The target is a DUF3717 domain-containing protein from Burkholderiales.

Target sequence: MELTVIQIESAINYWRNRSPATGDELRLCPQASALGGTYARMIYEHRSTVLLDEMDSTARDAWHVFQTACSAV

Starting antibody Fv, with heavy and light chains each numbered sequentially: VH: EVQLVQSGAEVKKPGSSVKVSCKASGGTFNSRGASWVRQAPGQGLEWMGAILLLIDDTNYAQKFQGRVTITADESTSTAYMELSSLRSEDTAVYYCARSPEGGPSLGYWGQGTLVTVSS VL: NFMLTQPHSVSESPGKTVTISCTRSSGSIGSNYVQWYQQRPGSAPTTVIYEDSKRLSGVPDRFSGSIDSSSNSASLTISGLKTEDEADYYCQSVDNKTYNEIFGGGTKLTVL

Folding the sequences together gives this model.
């Protein structure tokens, strides 16, 4: 299964909005941070897509939660 | 259509600093950030660094570590590159490049900003 | 970091086909995607090819990119050459360890 940069950005934003930063710093929750690692690699490596199997388990789980939330409307 | 408009040409003395701006209009560039590439007269392209706004991440070429600072202002869709301790060999055209929605990271380029460093 | 080596110049007649090579000095060319940029005289670079072989929107299909693992190189091929194709062409890839963008030295294409 292939995910686009736009899909990864949407998932990061979902988790950022669900878990607002505390304190004075924009601190990503673990889910947003893991997706952020995937995102950085995609952008710096000039990739428009990533395979779900290439992602670490935390990022994959965060994606699945986001995907389920979008379907539950 | 996305357009990248850079600040105007500058003439600087050795030892000073320069800050070049790159403003995006149109499209959804605000969260993706920008890359900076320079080109000395008659030479090839040389990457300087990049910023990713969505995750607040910066990455600099080793050659420029300690002299370059790349920042962005999401509210104005503007990225900045500041180069300090200027030398004559820093004379170059400085380009910003940004990713459009759904495109490659260096998909769109600004018009370039000539920075001349002379005594 | 690795190096990307391109020929300094190539020339060919209108209507013909030219291929510009881009050879990686260490590590596999297939480890990271290769991009190609066009820079006309006095202008900013524009993206032609990304992800080895994908054309940016608006780029004619006579432009193609390919990878050759055996020679550890990428190639930009331009068929049906037009005088407007006269430009400098740069390949680019990324070092996985540093995420530095590595550009080839550039190739001046002359259309005679």
């Amino acid at each position: 299964m292939e995910l686009t940069v736009i899909q990864i950005e949407s998932a990061i934003n979902y988790w950022r909005n669900r878990s607002p930063a505390t304190g004075d710093e924009l601190r990503l929750c673990p889910q947003a941070s893991a997706l952020g690692g995937t995102y950085a690699r995609m952008i710096y490596e000039h990739r428009s897509t990533v395979l779900l199997d290439e992602m670490d388990s935390t990022a994959r789980d965060a994606w699945h939660v986001f995907q389920t939330a979008c379907s539950a409307v | 259509e996305v357009q990248l408009v850079q600040s105007g040409a500058e003439v600087k003395k050795p030892g000073s600093s320069v800050k070049v701006s790159c403003k995006a209009s149109g499209g959804t560039f605000n969260s993706r950030g920008a890359s900076w590439v320079r080109q000395a007269p008659g030479q090839g392209l040389e990457w300087m660094g990049a910023i990713l706004l969505l995750i607040d991440d910066t990455n600099y070429a080793q050659k420029f570590q300690g002299r370059v600072t790349i920042t962005a202002d999401e509210s104005t869709s503007t990225a900045y590159m500041e180069l300090s301790s200027l030398r004559s060999e820093d004379t170059a055209v400085y380009y910003c490049a940004r990713s459009p929605e759904g495109g490659p990271s260096l998909g769109y380029w600004g018009q370039g900003t000539l920075v001349t460093v002379s005594s | 970091n690795f190096m990307l080596t391109q020929p300094h110049s190539v020339s060919e007649s209108p209507g013909k086909t030219v291929t510009i090579s881009c050879t990686r000095s260490s590590g596999s060319i297939g480890s990271n995607y290769v991009q190609w940029y066009q820079q006309r005289p006095g202008s900013a670079p524009t993206t032609v090819i990304y992800e080895d072989s994908k054309r940016l929107s608006g780029v004619p299909d006579r432009f193609s990119g390919s990878i050759d693992s055996s020679s550890n190189s990428a190639s930009l091929t331009i068929s049906g050459l037009k005088t407007e194709d006269e430009a400098d062409y740069y390949c680019q890839s990324v070092d996985n360890k540093t995420y530095n963008e590595i550009f080839g030295g550039g190739t001046k294409l002359t259309v005679l």

All structures and binding effects here are computed rather than measured.

What happens with heavy E101L and light Y99K, when the glutamate rests against target I6 and the tyrosine against target Y44 and E45? Computed binding goes down. The lysine keeps Y44 and forms a salt bridge with E45, but the leucine only grazes target E9, and heavy S105 loses its hydrogen bond to the target I43 backbone. The new charge pair apparently cannot cover the losses.

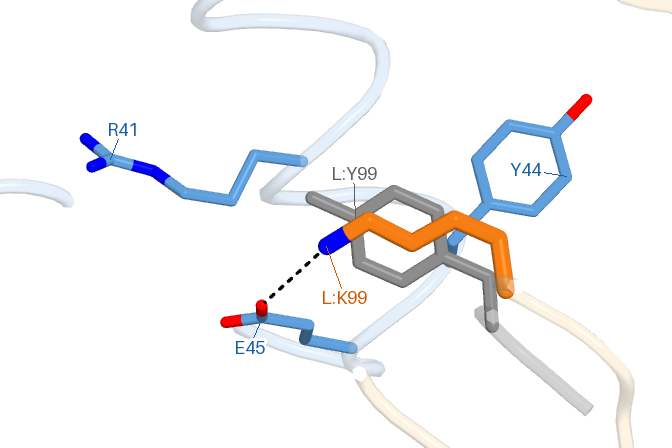
Light Y99K beside target R41, Y44 and E45, with the old side chain gray, the new one orange and target residues blue. Only one of the repeated predictions is pictured each time, with dashes for its possible hydrogen bonds; the text follows the consensus of the predictions, so the two can differ.

Light Q35 lies against target H46, so what does the shorter side chain of Q35N do? The replacement is predicted to be harmful. The asparagine hydrogen-bonds to H46, while heavy I55 trades target A40 for I12. These contacts do not readily explain the decline.

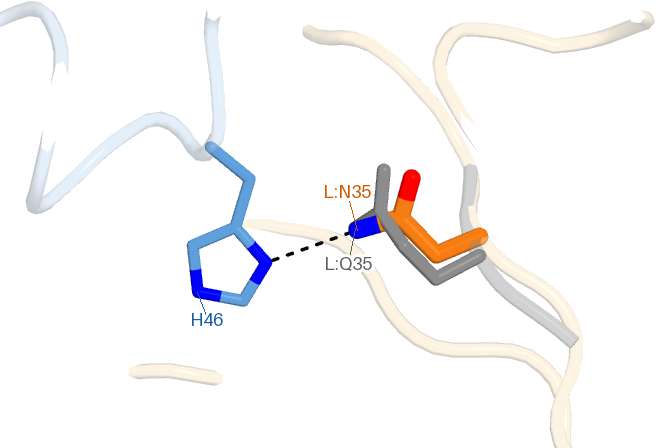
Light Q35N beside target H46.

How do heavy S31E and L52D fare, replacing a serine that brushes target E9 and Y39 and a leucine seated on target A40, I43 and Y44? The variant underperforms badly in silico. No reliable pose emerges. Burying a carboxylate against a hydrophobic patch is probably costly, though the glutamate might also repel E9.

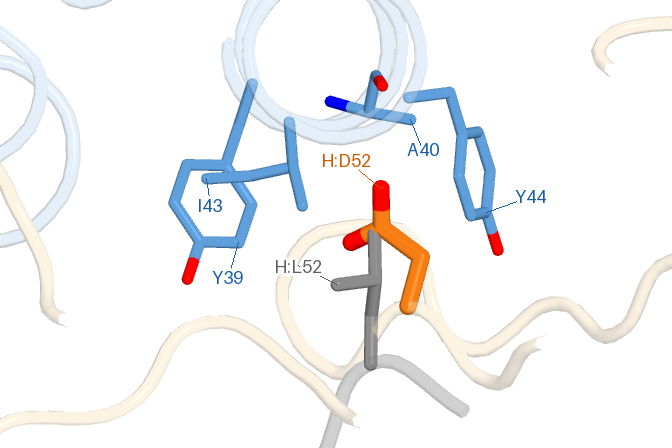
Heavy L52D, laid onto the earlier design's pose, with target Y39, A40, I43 and Y44.

What about heavy L54K with light Y99Q, where the leucine touches target E9, I12 and Y39 and the tyrosine covers target Y44 and E45? This variant is expected to be a weaker binder. The lysine gives up I12 but hydrogen-bonds to target N13 and, through its backbone, R16. The glutamine keeps Y44 and hydrogen-bonds to E45. Lost nonpolar contact may outweigh these bonds, and heavy E101 now sits near the like-charged target E9.

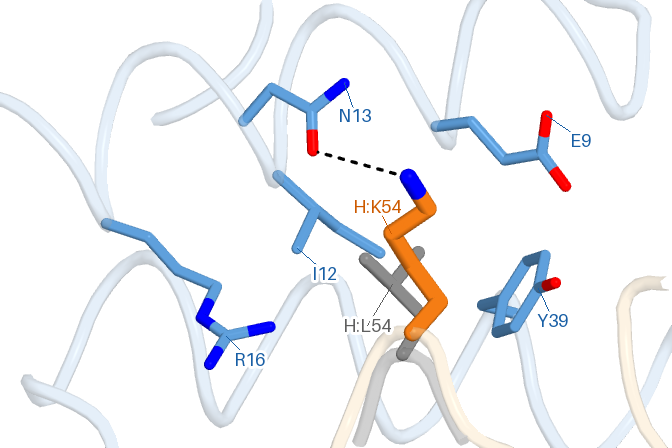
Heavy L54K among target E9, I12, N13, R16 and Y39.

Heavy I55 contacts target L28, G36, Y39 and A40, and light Q92 hydrogen-bonds to target H46. What follows from heavy I55F with light Q92Y? Computed binding falls steeply, and the complex cannot be modelled with confidence. Either ring may be too bulky for its site.

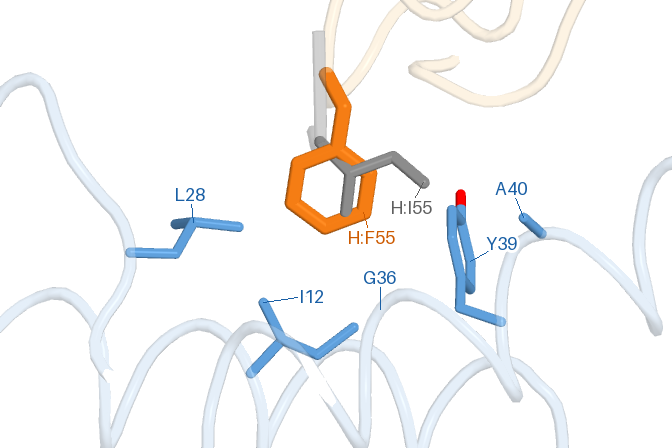
Heavy I55F with target I12, L28, G36, Y39 and A40.

What do heavy D56F and light V94I bring, given that the aspartate has no steady partner and the valine touches target E45? Together they are predicted to be harmless but no better, and are not kept. The phenylalanine reaches target L26 and L28, and heavy I55 picks up target I12, while the isoleucine merely skims target Y44 and H46. Gains and losses may cancel.

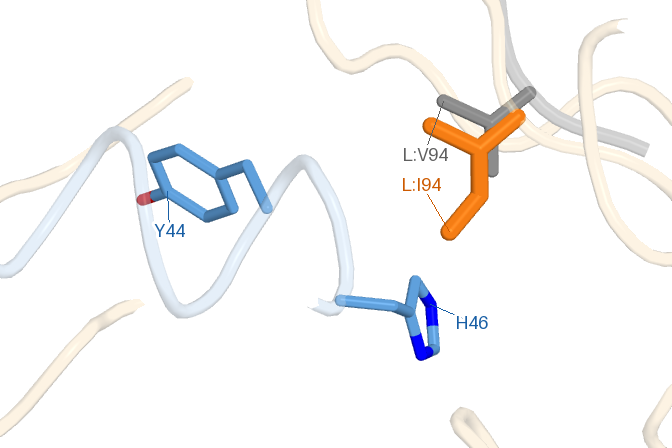
Light V94I near target Y44 and H46, with the old binder laid onto the new pose.

How does the design respond to heavy L54V and light Y33Q, which alter the leucine on target E9, I12 and Y39 and the tyrosine on target R47? A much weaker binder is expected, with no dependable pose. Both replacements shrink a contacting side chain, so either could leave a gap.

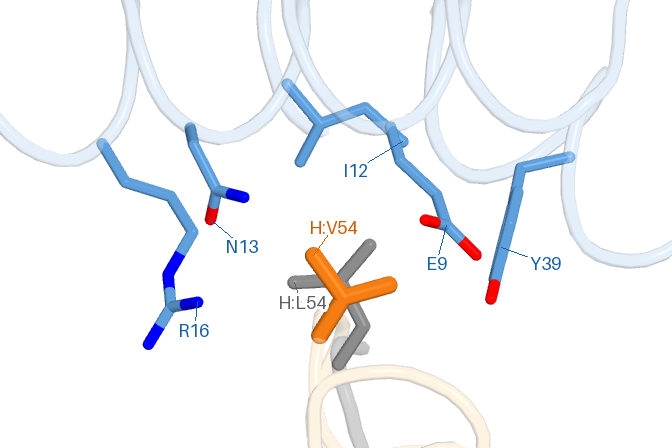
Heavy L54V with target E9, I12, N13, R16 and Y39.

Heavy S105 touches target H46 and hydrogen-bonds to the backbone of target I43. Does S105D make a difference? Computed binding stays about level, and the starting design remains the best so far. The aspartate makes no lasting contact, which suggests that the serine's interactions contribute little.

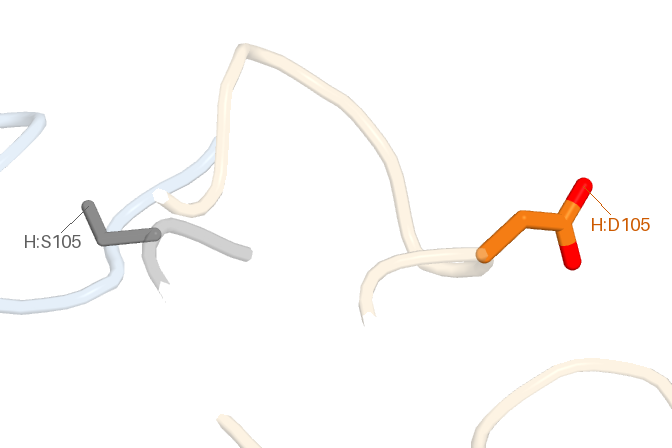
Heavy S105D, with the old binder laid onto the new pose and no target residue close enough to draw.

What if heavy R32L replaces the arginine salt-bridged to target E9, while light Q35F replaces the glutamine against target H46? The pair is predicted to be very harmful, and the binder's placement becomes uncertain. Leucine cannot form the salt bridge and phenylalanine may crowd H46, but their effects cannot be separated.

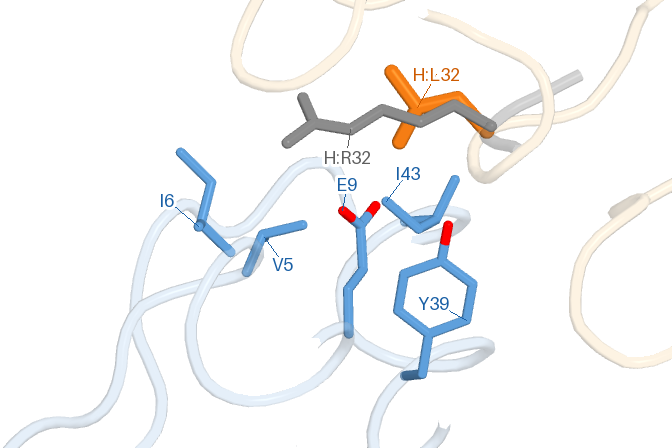
Heavy R32L with target V5, I6, E9, Y39 and I43.

And heavy S31H with L52W, at the serine near target E9 and Y39 and the leucine on target A40, I43 and Y44? Computed binding drops sharply, leaving no trustworthy pose. Tryptophan is hydrophobic but plausibly too large here, although the histidine may share the blame.

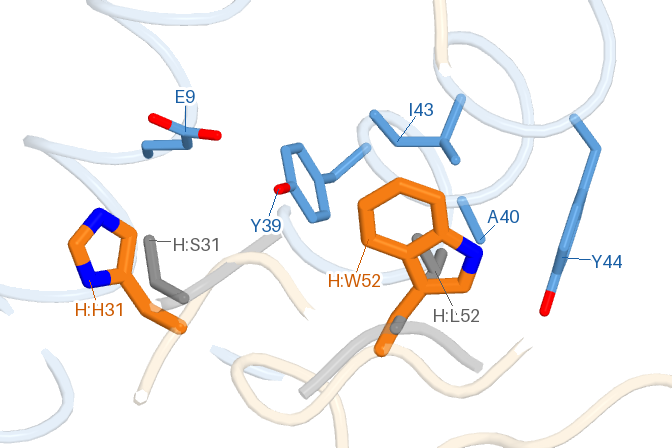
Heavy L52W and S31H with target E9, Y39, A40, I43 and Y44.

What does heavy L54K do alone, in place of the leucine against target E9, I12 and Y39? It underperforms in silico. The lysine retains E9 and Y39 but not I12, and heavy I55 loses target L28. Despite the nearby acid, no salt bridge appears, so the site seems to prefer leucine's branched hydrocarbon to a positive charge.

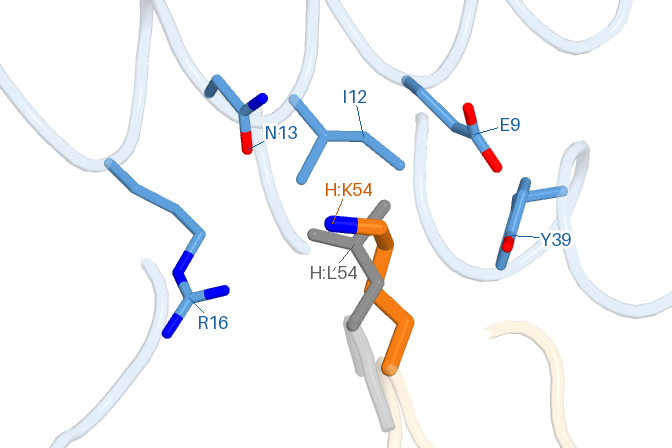
Heavy L54K beside target E9, I12, N13, R16 and Y39.

Suppose heavy L54S replaces that same leucine, and heavy D57M replaces an aspartate hydrogen-bonded to target Y44? The variant is expected to bind far more weakly. Its pose is unresolved, but serine offers little hydrophobic surface and methionine cannot reproduce the aspartate's hydrogen bond, so both may contribute.

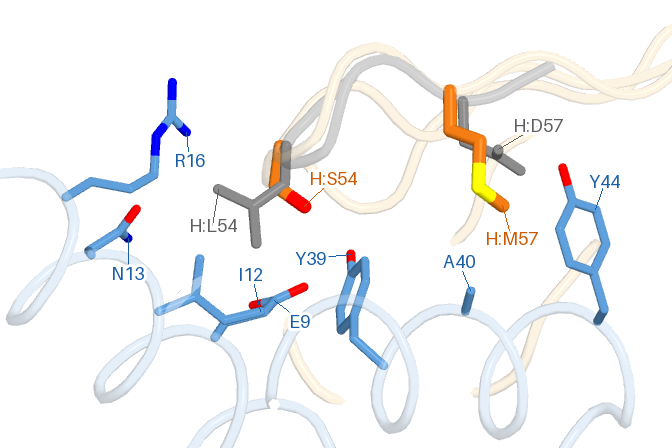
Heavy L54S and D57M with target E9, I12, N13, R16, Y39, A40 and Y44.

What comes of heavy S105P and light N96S, where the serine meets target I43 and H46 and the asparagine hardly reaches target E45? Computed binding goes up, making this the best design so far. The proline rests on H46 and the new serine hydrogen-bonds to E45. Heavy I55 gains target I12, light Y99 gains target R41, and the light S31 backbone bonds to target R47. Meanwhile heavy L106 and light Q35 leave H46, and light Y33 leaves R47. The new bond to E45, a stiffer heavy CDR3, or both could explain the gain.

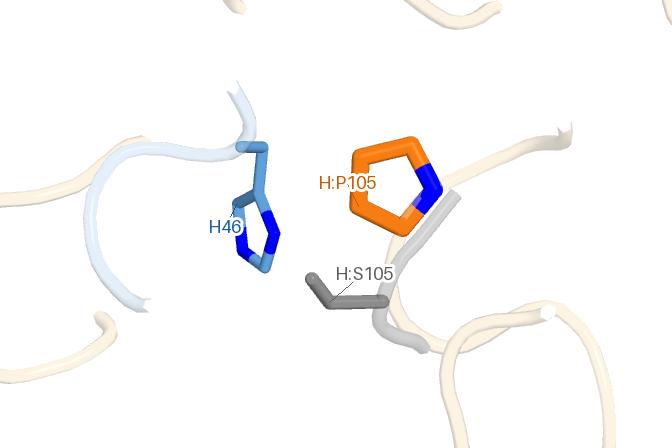
Heavy S105P beside target H46, with the old binder laid onto the new pose.

In that design, heavy G33 has no stable contact and light Y99 spans target R41, Y44 and E45. How do heavy G33L and light Y99E compare? The variant outperforms it in silico, and both replacements are carried forward. The leucine settles against target I43 and Y44. The glutamate keeps the tyrosine's partners but brings a like charge near E45, while light V94 loses E45 and light E101 loses target H46. Added hydrophobic contact is a plausible cause, though the leucine is not tested alone.

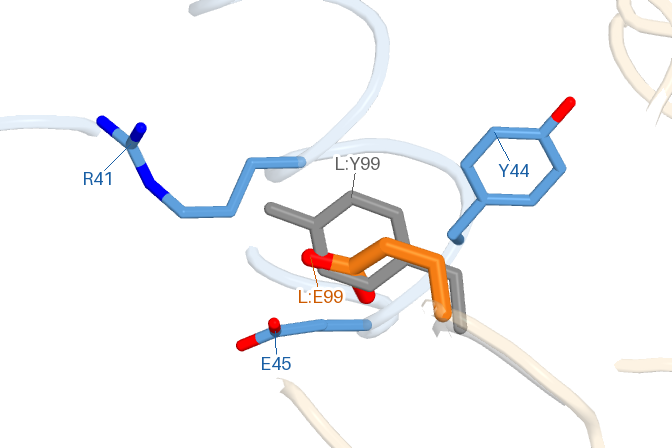
Light Y99E with target R41, Y44 and E45.

Light S31 bonds through its backbone to target R47, and light E99 lies against target R41, Y44 and E45. What changes with light S31K and the reversal E99Y? Computed binding hardly moves, so neither is kept. The backbone bond survives, the tyrosine adds target A40, and the heavy G103 backbone bonds to target H46, but heavy D57 and N59 lose their interactions with Y44. Those losses may offset any relief from charge repulsion.

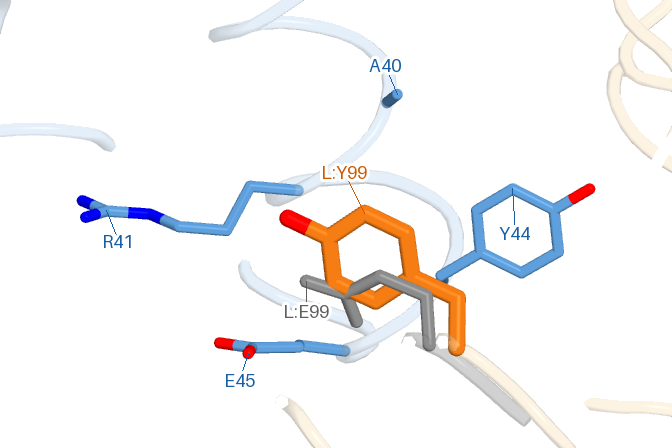
Light E99Y with target A40, R41, Y44 and E45.

Heavy L52 now touches target Y39, A40, I43 and Y44, so what is the effect of L52V alone? It is predicted to be helpful and joins the best design so far. Valine holds the same partners, and light V94 regains target E45. A more compact hydrophobic residue may fit better now that heavy L33 shares this patch.

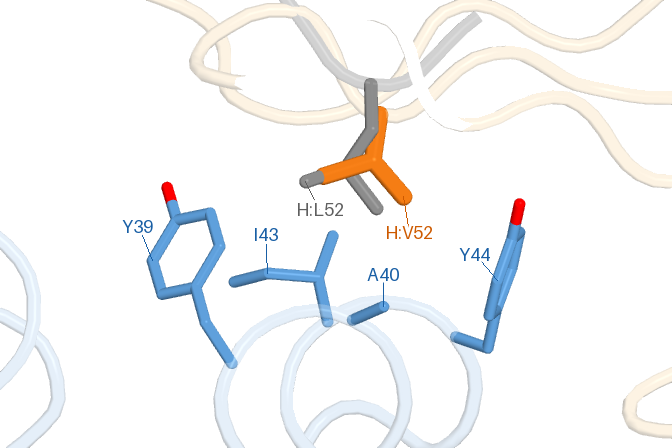
Heavy L52V against target Y39, A40, I43 and Y44.

What about heavy V52G with G103R, changing the valine on that patch and a glycine that grazes target H46? Computed binding goes far down. The arginine hydrogen-bonds to target S48, but the new glycine only brushes target Y44. Among other shifts, light Y33 loses its contact with H46 and light E51 its hydrogen bond to it. Leaving the patch poorly covered is a likely cost, though the arginine may also disturb the fit.

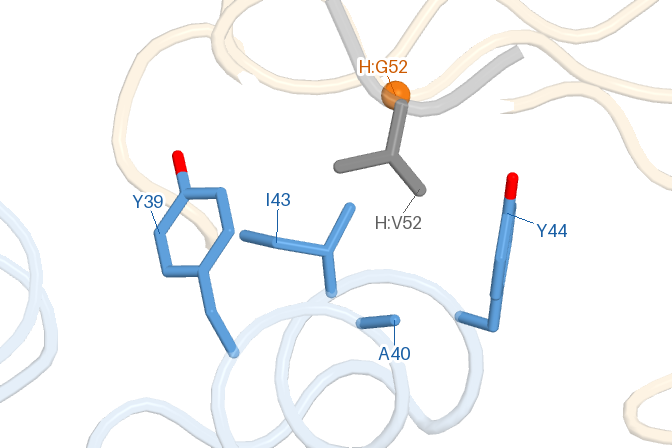
Heavy V52G against target Y39, A40, I43 and Y44.

Which design is best overall? It carries heavy G33L, L52V and S105P with light N96S and Y99E. Its interface is modelled with confidence, and it is expected to be a much stronger binder than the start.

Final sequence: VH: EVQLVQSGAEVKKPGSSVKVSCKASGGTFNSRLASWVRQAPGQGLEWMGAIVLLIDDTNYAQKFQGRVTITADESTSTAYMELSSLRSEDTAVYYCARSPEGGPPLGYWGQGTLVTVSS VL: NFMLTQPHSVSESPGKTVTISCTRSSGSIGSNYVQWYQQRPGSAPTTVIYEDSKRLSGVPDRFSGSIDSSSNSASLTISGLKTEDEADYYCQSVDSKTENEIFGGGTKLTVL

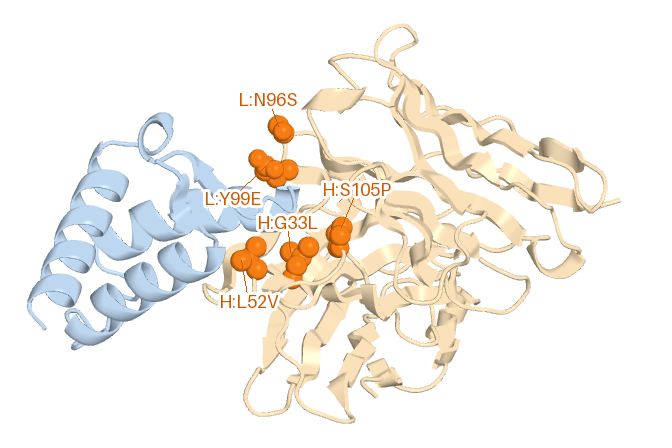
The final complex, with the target pale blue, the binder pale orange and side chains that differ from the start as orange spheres.

What does this target want from a binder? The predictions favor moderately sized aliphatic side chains over the helical surface formed by target I12, Y39, A40, I43 and Y44: leucine at heavy 33 and 54, valine at heavy 52 and isoleucine at heavy 55. Single replacements support valine over leucine at heavy 52 and leucine over lysine at heavy 54, while the other preferences in this patch rest on paired changes.

Around that core, the favored design has heavy R32 salt-bridged to target E9, heavy D57 hydrogen-bonded to target Y44, light S96 hydrogen-bonded to target E45, and heavy P105 against target H46. Light 99 appears to accept glutamate or tyrosine, and light 35 does better as glutamine than as asparagine. The predictions argue against charges, bulky rings or very small residues where they are tried at heavy 52, 54 and 55, and, with the caution due to paired replacements, against giving up heavy R32 or D57.